Q: What is the target?

A: It is TssJ, a type VI secretion system lipoprotein from Desulfosarcina.

Q: Here is the target sequence: MRIVKMAKKKRYILLCLIMLLAGCGLFKKKKPPPPPEPTRVVIQFEATADINPNAEGRSSPLYVHIYQLRSYSDFGKAGFFSLYDKADQVLGKALIDQQEILLKPNEKRTVFFETPDDTQTIGLVGLFMEYITAKWKTAAGVQANKTTVINVTIDGTGIMVR

And here is the starting minibinder, of 81 residues: SEAEEKLVKKTAKEGQKAARKGKKEGKSKKAQIKGAMALIRAFKKKIIKLANGNISEDQLEQYMARVFKAVQEVIYPDAQQ

Backbone model:
Amino acid sequence: MRIVKMAKKKRYILLCLIMLLAGCGLFKKKKPPPPPEPTRVVIQFEATADINPNAEGRSSPLYVHIYQLRSYSDFGKAGFFSLYDKADQVLGKALIDQQEILLKPNEKRTVFFETPDDTQTIGLVGLFMEYITAKWKTAAGVQANKTTVINVTIDGTGIMVR
Amino acid sequence: SEAEEKLVKKTAKEGQKAARKGKKEGKSKKAQIKGAMALIRAFKKKIIKLANGNISEDQLEQYMARVFKAVQEVIYPDAQQ
């Protein structure tokens, strides 16, 4: 009777202590977080038959410059010649990288790249012969740690993000 | 002005000649455009000096655009294969 009575009481206290210790340990175990996804950009260009027309309406291939930017402001203010010729000076620390492609009339082209997570904007410039009248500059936002798809249409009137 | 117009035409011809020479020497289109931009940078300084600061940004850009167009027409493939 005495041994059974003491054993029951001590056994209950011991079980409560074990349950408390076991419960706390299980909730504290964490997996390491997965690494963030890289920031990626996919640009889908679609050039019409009438891109880059001369004064007589004859289409030509079009050089397109693609700028990876930390911010939009300096790109938005930049003039045609200064941006084409001296992008490093005009954009300064906003410029991450740049590349050039040549698009032919009726061409569809996909450009893919990884970019730093602090890339905010993709700047696009078309080197139209008649750039004074064309929409020669446009831009699109980039989402960090995701793939951003940018659809770009180029026709005789300019370059546009859709 | 007539003097400004003469400088524009002279520069455009110089740029076209340089582009044709670059093609014969096997320069890439990228290198030729870079050369055209250097020419336009020098032209901008000359035309501003010639106008004695009496030129609008719009007129200056129109002159530069004419030079660029003239040179770019030579840079593209002779185009017609």

Where do they meet?

A: Binder helices 2 and 3 cover a largely hydrophobic target surface that includes Tyr63, Phe80, Phe81, Tyr84, Met129, Tyr131 and Ile132, alongside the acidic Asp85 and Glu130. All structures and binding effects here are computed, not measured.

Q: What comes of changing the binder's arginine 41 to glutamine and glutamate 61 to lysine?

A: Predicted affinity decreases. Arg41, in helix 2, originally forms a salt bridge with target Asp85, while Glu61, in helix 3, hydrogen-bonds to target Tyr131. Either loss could matter, but the mutant cannot be placed reliably.

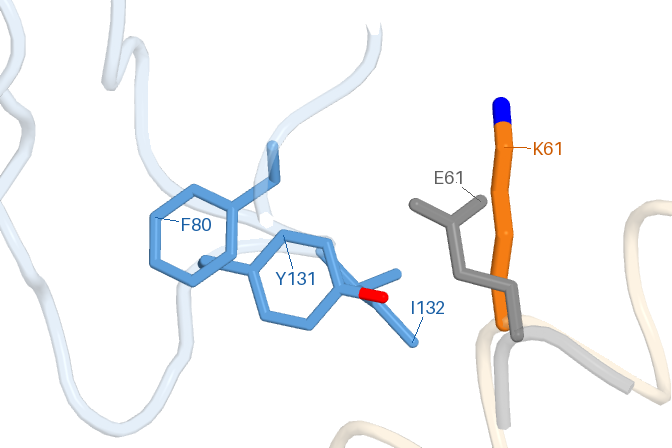
Glutamate 61 to lysine, with the old side chain gray, the new one orange, and target Phe80, Tyr131 and Ile132 blue. These views use one predicted model apiece and draw its polar contacts as dashes; some don't hold up in repeat predictions, and the text doesn't count them.

Q: And glutamate 61 to arginine alone?

A: Again, predicted affinity decreases. The new contacts are uncertain, but a long, positive side chain probably cannot reproduce glutamate's fit against target Tyr131 and Ile132.

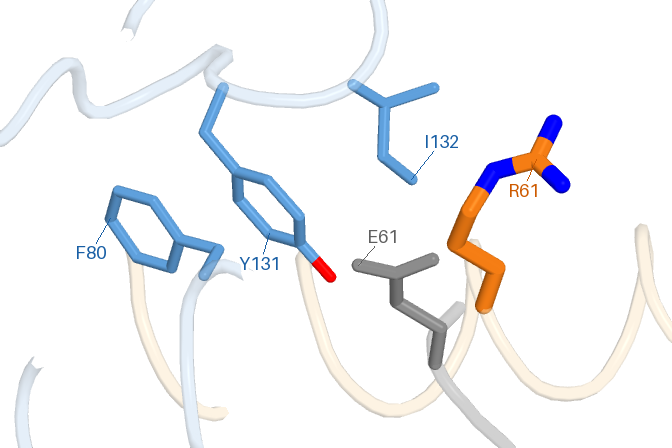
Glutamate 61 to arginine, beside target Phe80, Tyr131 and Ile132.

Q: How about isoleucine 40 to tyrosine with lysine 69 to leucine?

A: Predicted affinity decreases sharply, and no dependable complex emerges. Tyrosine may crowd target Phe81, which Ile40 touches, and leucine cannot keep Lys69's salt bridge to target Glu130.

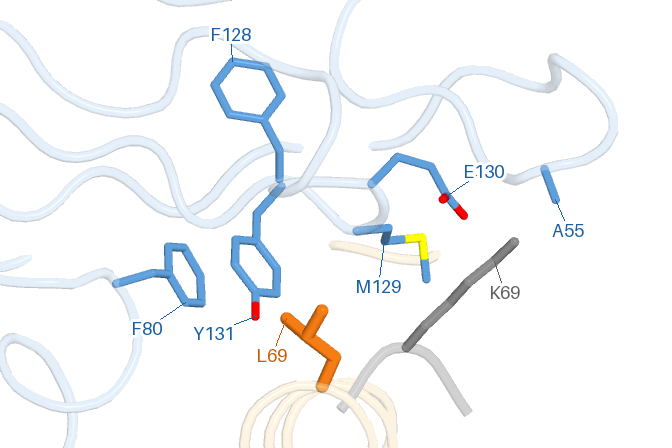
Lysine 69 to leucine, near target Met129, Glu130 and Tyr131.

Q: What does phenylalanine 68 to histidine do?

A: It causes a large decrease in predicted affinity. Phe68 extends from helix 3 onto target Phe80 and Phe81. The mutant's placement is unclear, but a smaller, polar ring presumably suits that oily patch poorly.

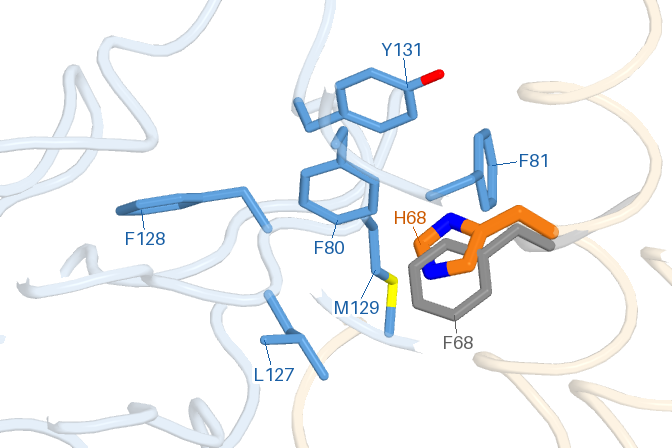
Phenylalanine 68 to histidine, overlaid on the earlier pose by target Phe80 and Phe81.

Q: And methionine 64 to phenylalanine with phenylalanine 68 to leucine?

A: Predicted affinity decreases steeply. Both original residues touch target Phe81. Moving the aromatic ring one helical turn may spoil that fit, though the new arrangement is unresolved.

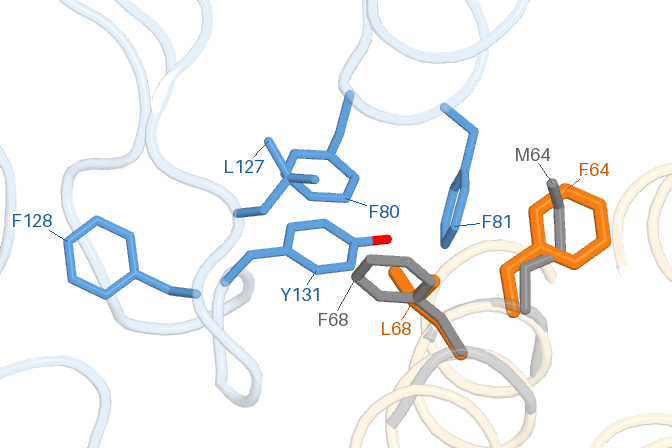
Methionine 64 to phenylalanine and phenylalanine 68 to leucine, overlaid on the earlier pose by target Phe80 and Phe81.

Q: What about glutamate 61 to tyrosine with tyrosine 76 to phenylalanine?

A: Predicted affinity decreases greatly, leaving no trustworthy pose. The edits remove the carboxylate facing target Tyr131 and the hydroxyl from a ring touching target Pro61, Tyr63 and Met129. This mutant cannot separate their effects.

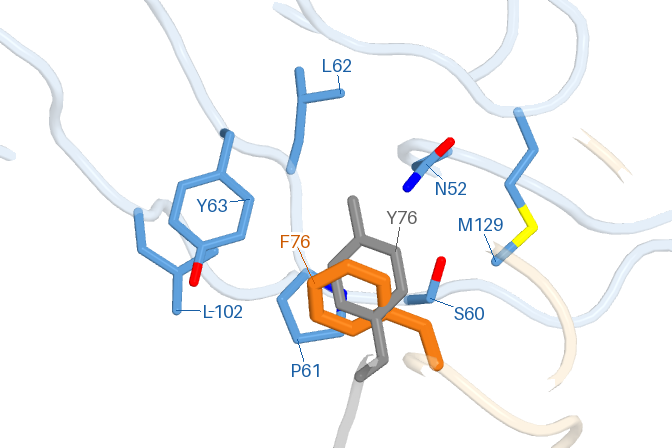
Tyrosine 76 to phenylalanine, among target Pro61, Tyr63 and Met129.

Q: And phenylalanine 68 to asparagine with glutamine 72 to arginine?

A: The decrease in predicted affinity is large. The geometry is uncertain, but asparagine probably leaves target Phe80 and Phe81 poorly covered, while arginine brings charge to where Gln72 meets target Met129.

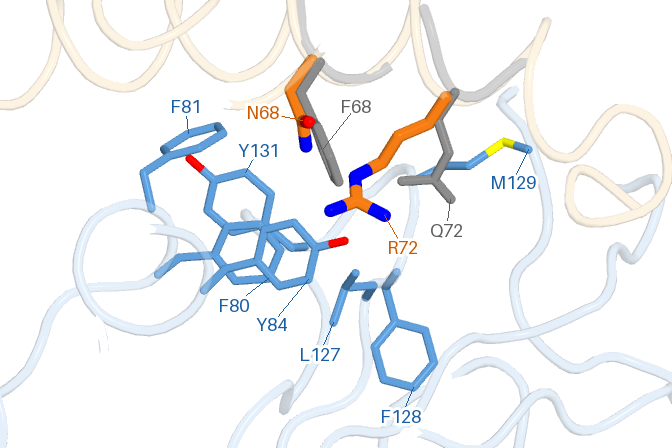
Phenylalanine 68 to asparagine and glutamine 72 to arginine, overlaid on the earlier pose by target Phe80, Phe81 and Met129.

Q: What follows from glutamine 72 to leucine with tyrosine 76 to phenylalanine?

A: Predicted affinity increases greatly, making this the best design so far. Leu72 keeps the contact with target Met129, plausibly matching it better than a polar amide does. Phe76 retains tyrosine's partners and adds target Leu102. Neither edit is isolated, and both carry forward.

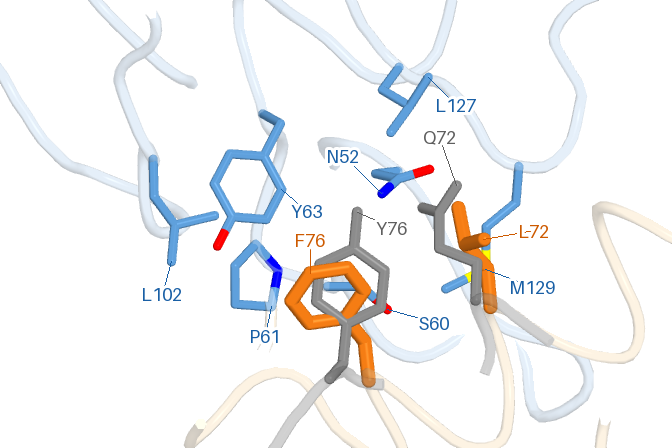
Glutamine 72 to leucine and tyrosine 76 to phenylalanine, near target Tyr63, Leu102 and Met129.

Q: On that design, what does glutamate 61 to phenylalanine do?

A: Predicted affinity decreases sharply, with no reliable placement. Phenylalanine's side chain cannot hydrogen-bond to target Tyr131, suggesting that hydrophobic bulk is no substitute for glutamate here.

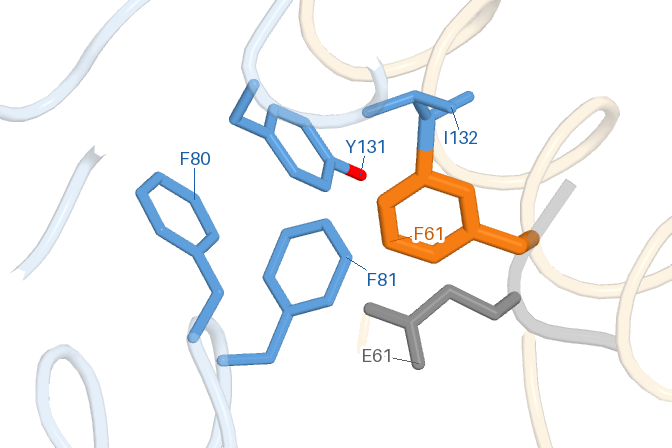
Glutamate 61 to phenylalanine, beside target Tyr131 and Ile132.

Q: And methionine 37 to lysine with aspartate 78 to leucine?

A: This mutant's predicted affinity decreases. In helix 2, Lys37 gains hydrogen bonds to target Tyr84 but loses methionine's contact with target Phe81, perhaps a poor trade. Loop residue 78 goes from grazing target Asn54 to resting against target Arg58.

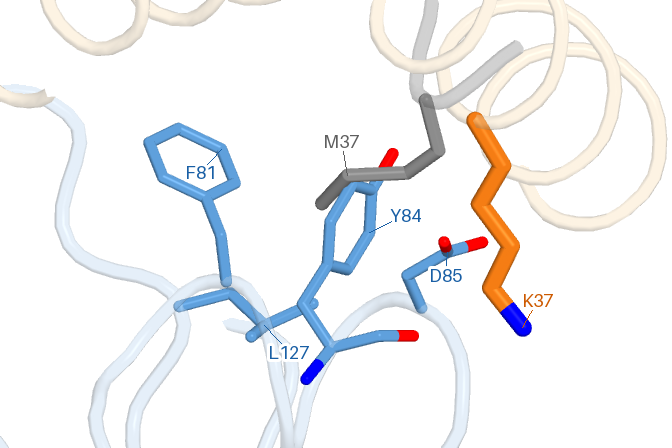
Methionine 37 to lysine, near target Phe81, Tyr84 and Asp85.

Q: How does leucine 72 to methionine fare?

A: Predicted affinity increases, and Met72 joins the best design so far. Both side chains touch target Met129, and no new contact explains the gain. Flexible, unbranched methionine may simply fit more comfortably.

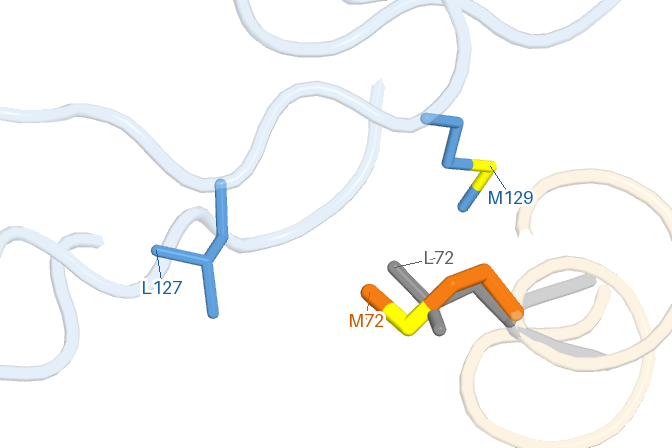
Leucine 72 to methionine, beside target Leu127 and Met129.

Q: What about isoleucine 33 to valine with glutamate 61 to methionine?

A: There is a large decrease in predicted affinity. Val33, though smaller, still reaches target Tyr63 and Tyr84. Met61 loses contact with target Ile132 and hydrogen-bonds to target Tyr131 only through its own backbone. That fits a preference for glutamate, although valine may contribute.

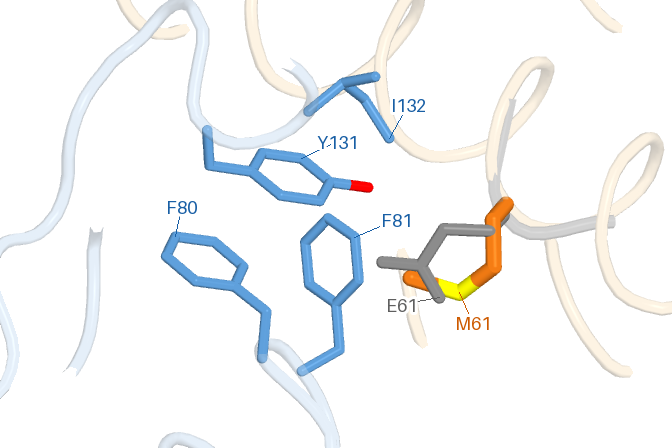
Glutamate 61 to methionine, beside target Tyr131 and Ile132.

Q: And arginine 41 to glutamate with alanine 65 to glutamate?

A: Predicted affinity decreases. Position 41 trades its salt bridge with target Asp85 for one with target Lys86, and Glu65 adds hydrogen bonds to the target backbone at Tyr131 and Ile132. However, the new carboxylates lie near target Asp85 and Glu130, so repulsion may outweigh those gains.

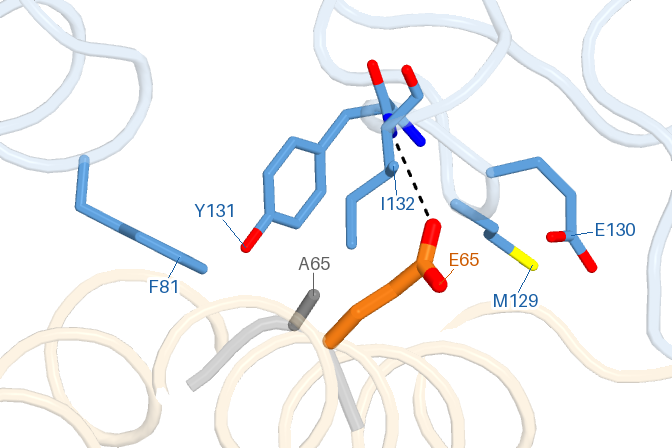
Alanine 65 to glutamate, near target Glu130, Tyr131 and Ile132.

Q: What happens with lysine 69 to histidine and glutamate 73 to arginine?

A: Together they decrease predicted affinity. His69 replaces the salt bridge to target Glu130 with a hydrogen bond. Arg73 leaves target Asn54 and pairs with target Glu56, which may not compensate.

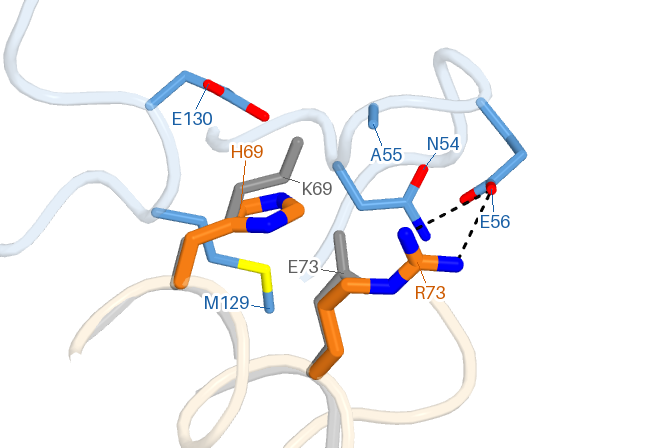
Lysine 69 to histidine and glutamate 73 to arginine, near target Glu56 and Glu130.

Q: And isoleucine 48 to lysine with phenylalanine 76 to tyrosine?

A: Predicted affinity increases, so both edits enter the best design so far. The restored Tyr76 keeps ring contacts with target Pro61, Tyr63 and Met129 and adds hydrogen bonds to the target backbone at Tyr63 and Leu127. Position 48, in helix 2, has no consistent target contact before or after, making tyrosine the likelier, though unproven, contributor.

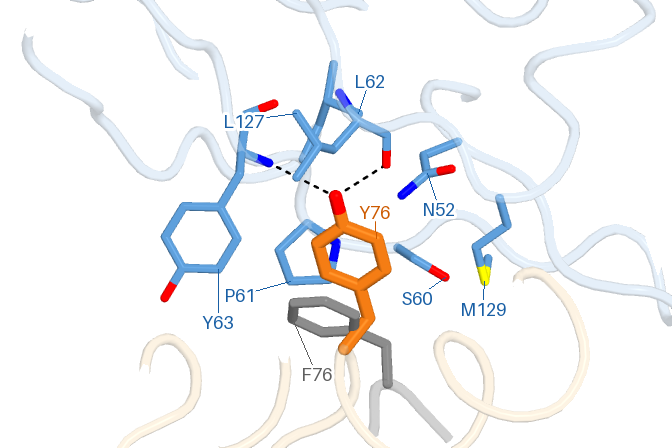
Phenylalanine 76 to tyrosine, among target Pro61, Tyr63, Leu127 and Met129.

Q: What about phenylalanine 68 to leucine with glutamate 73 to lysine?

A: Predicted affinity decreases steeply. Leu68 still meets target Phe80 and Phe81 but no longer reaches target Tyr131. Lys73 loses glutamate's hydrogen bond to the target backbone at Ala55 and only brushes target Met129. Both edits may loosen helix 3's hold.

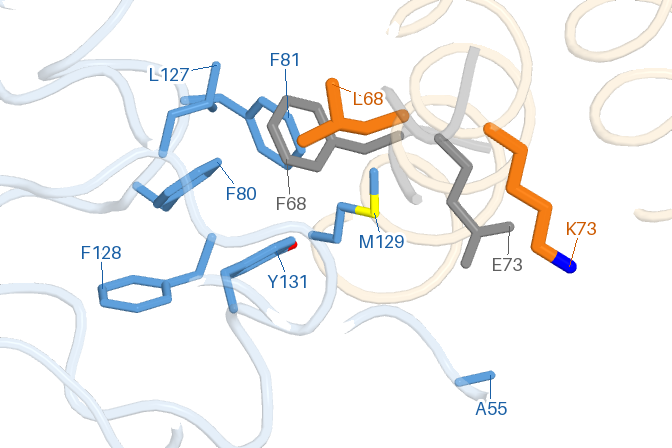
Phenylalanine 68 to leucine and glutamate 73 to lysine, near target Ala55, Phe80, Phe81 and Tyr131.

Q: And glutamine 80 to asparagine?

A: Predicted affinity is essentially unchanged, and the edit is not kept. Neither amide at this binder loop position engages the target consistently.

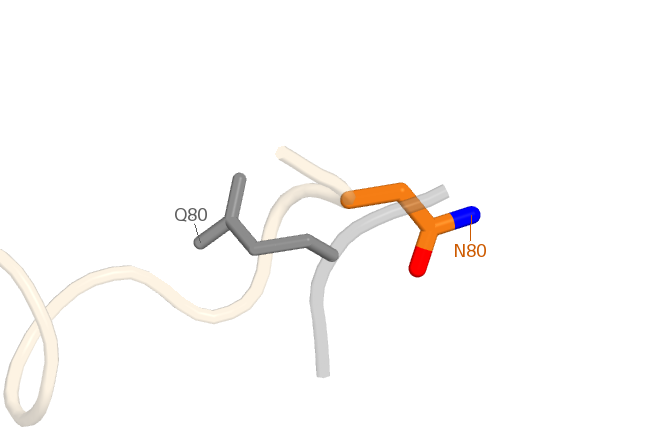
Glutamine 80 to asparagine, with no target residue close enough to draw.

Q: Which design is best overall?

A: It is the starting design with isoleucine 48 to lysine and glutamine 72 to methionine, and its predicted affinity is far higher than the original's. Its sequence is: SEAEEKLVKKTAKEGQKAARKGKKEGKSKKAQIKGAMALIRAFKKKIKKLANGNISEDQLEQYMARVFKAVMEVIYPDAQQ

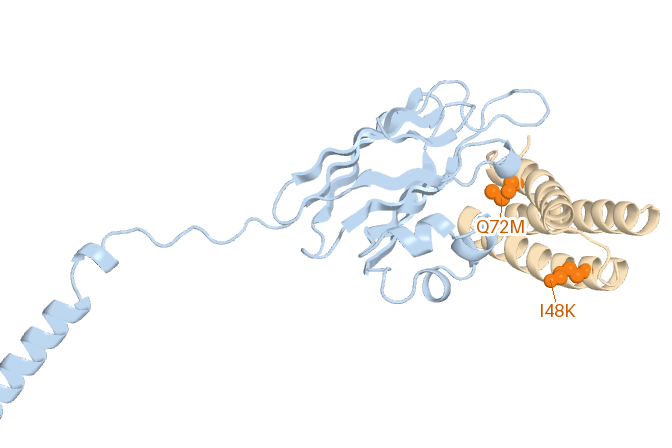
The final complex, with the target pale blue, the binder pale orange, and side chains that differ from the start as orange spheres.

Q: What does this target want from a binder?

A: The predictions favor a hydrophobic center: binder Phe68 against target Phe80 and Phe81, Met72 against target Met129, and Ile33, Met37, Ile40 and Met64 covering the target's aromatic rings. Binder Tyr76 offers both a ring and a hydroxyl that can reach the target backbone.

Around that center, they favor matched polar partners: binder Glu61 with target Tyr131, and binder Arg41 and Lys69 with target Asp85 and Glu130. They argue most consistently against replacing Phe68 or Glu61, since even single edits there lower predicted affinity. Less certainly, because the evidence comes from paired edits, they disfavor breaking those salt bridges, putting charge at binder position 37, or placing acids beside the target's own.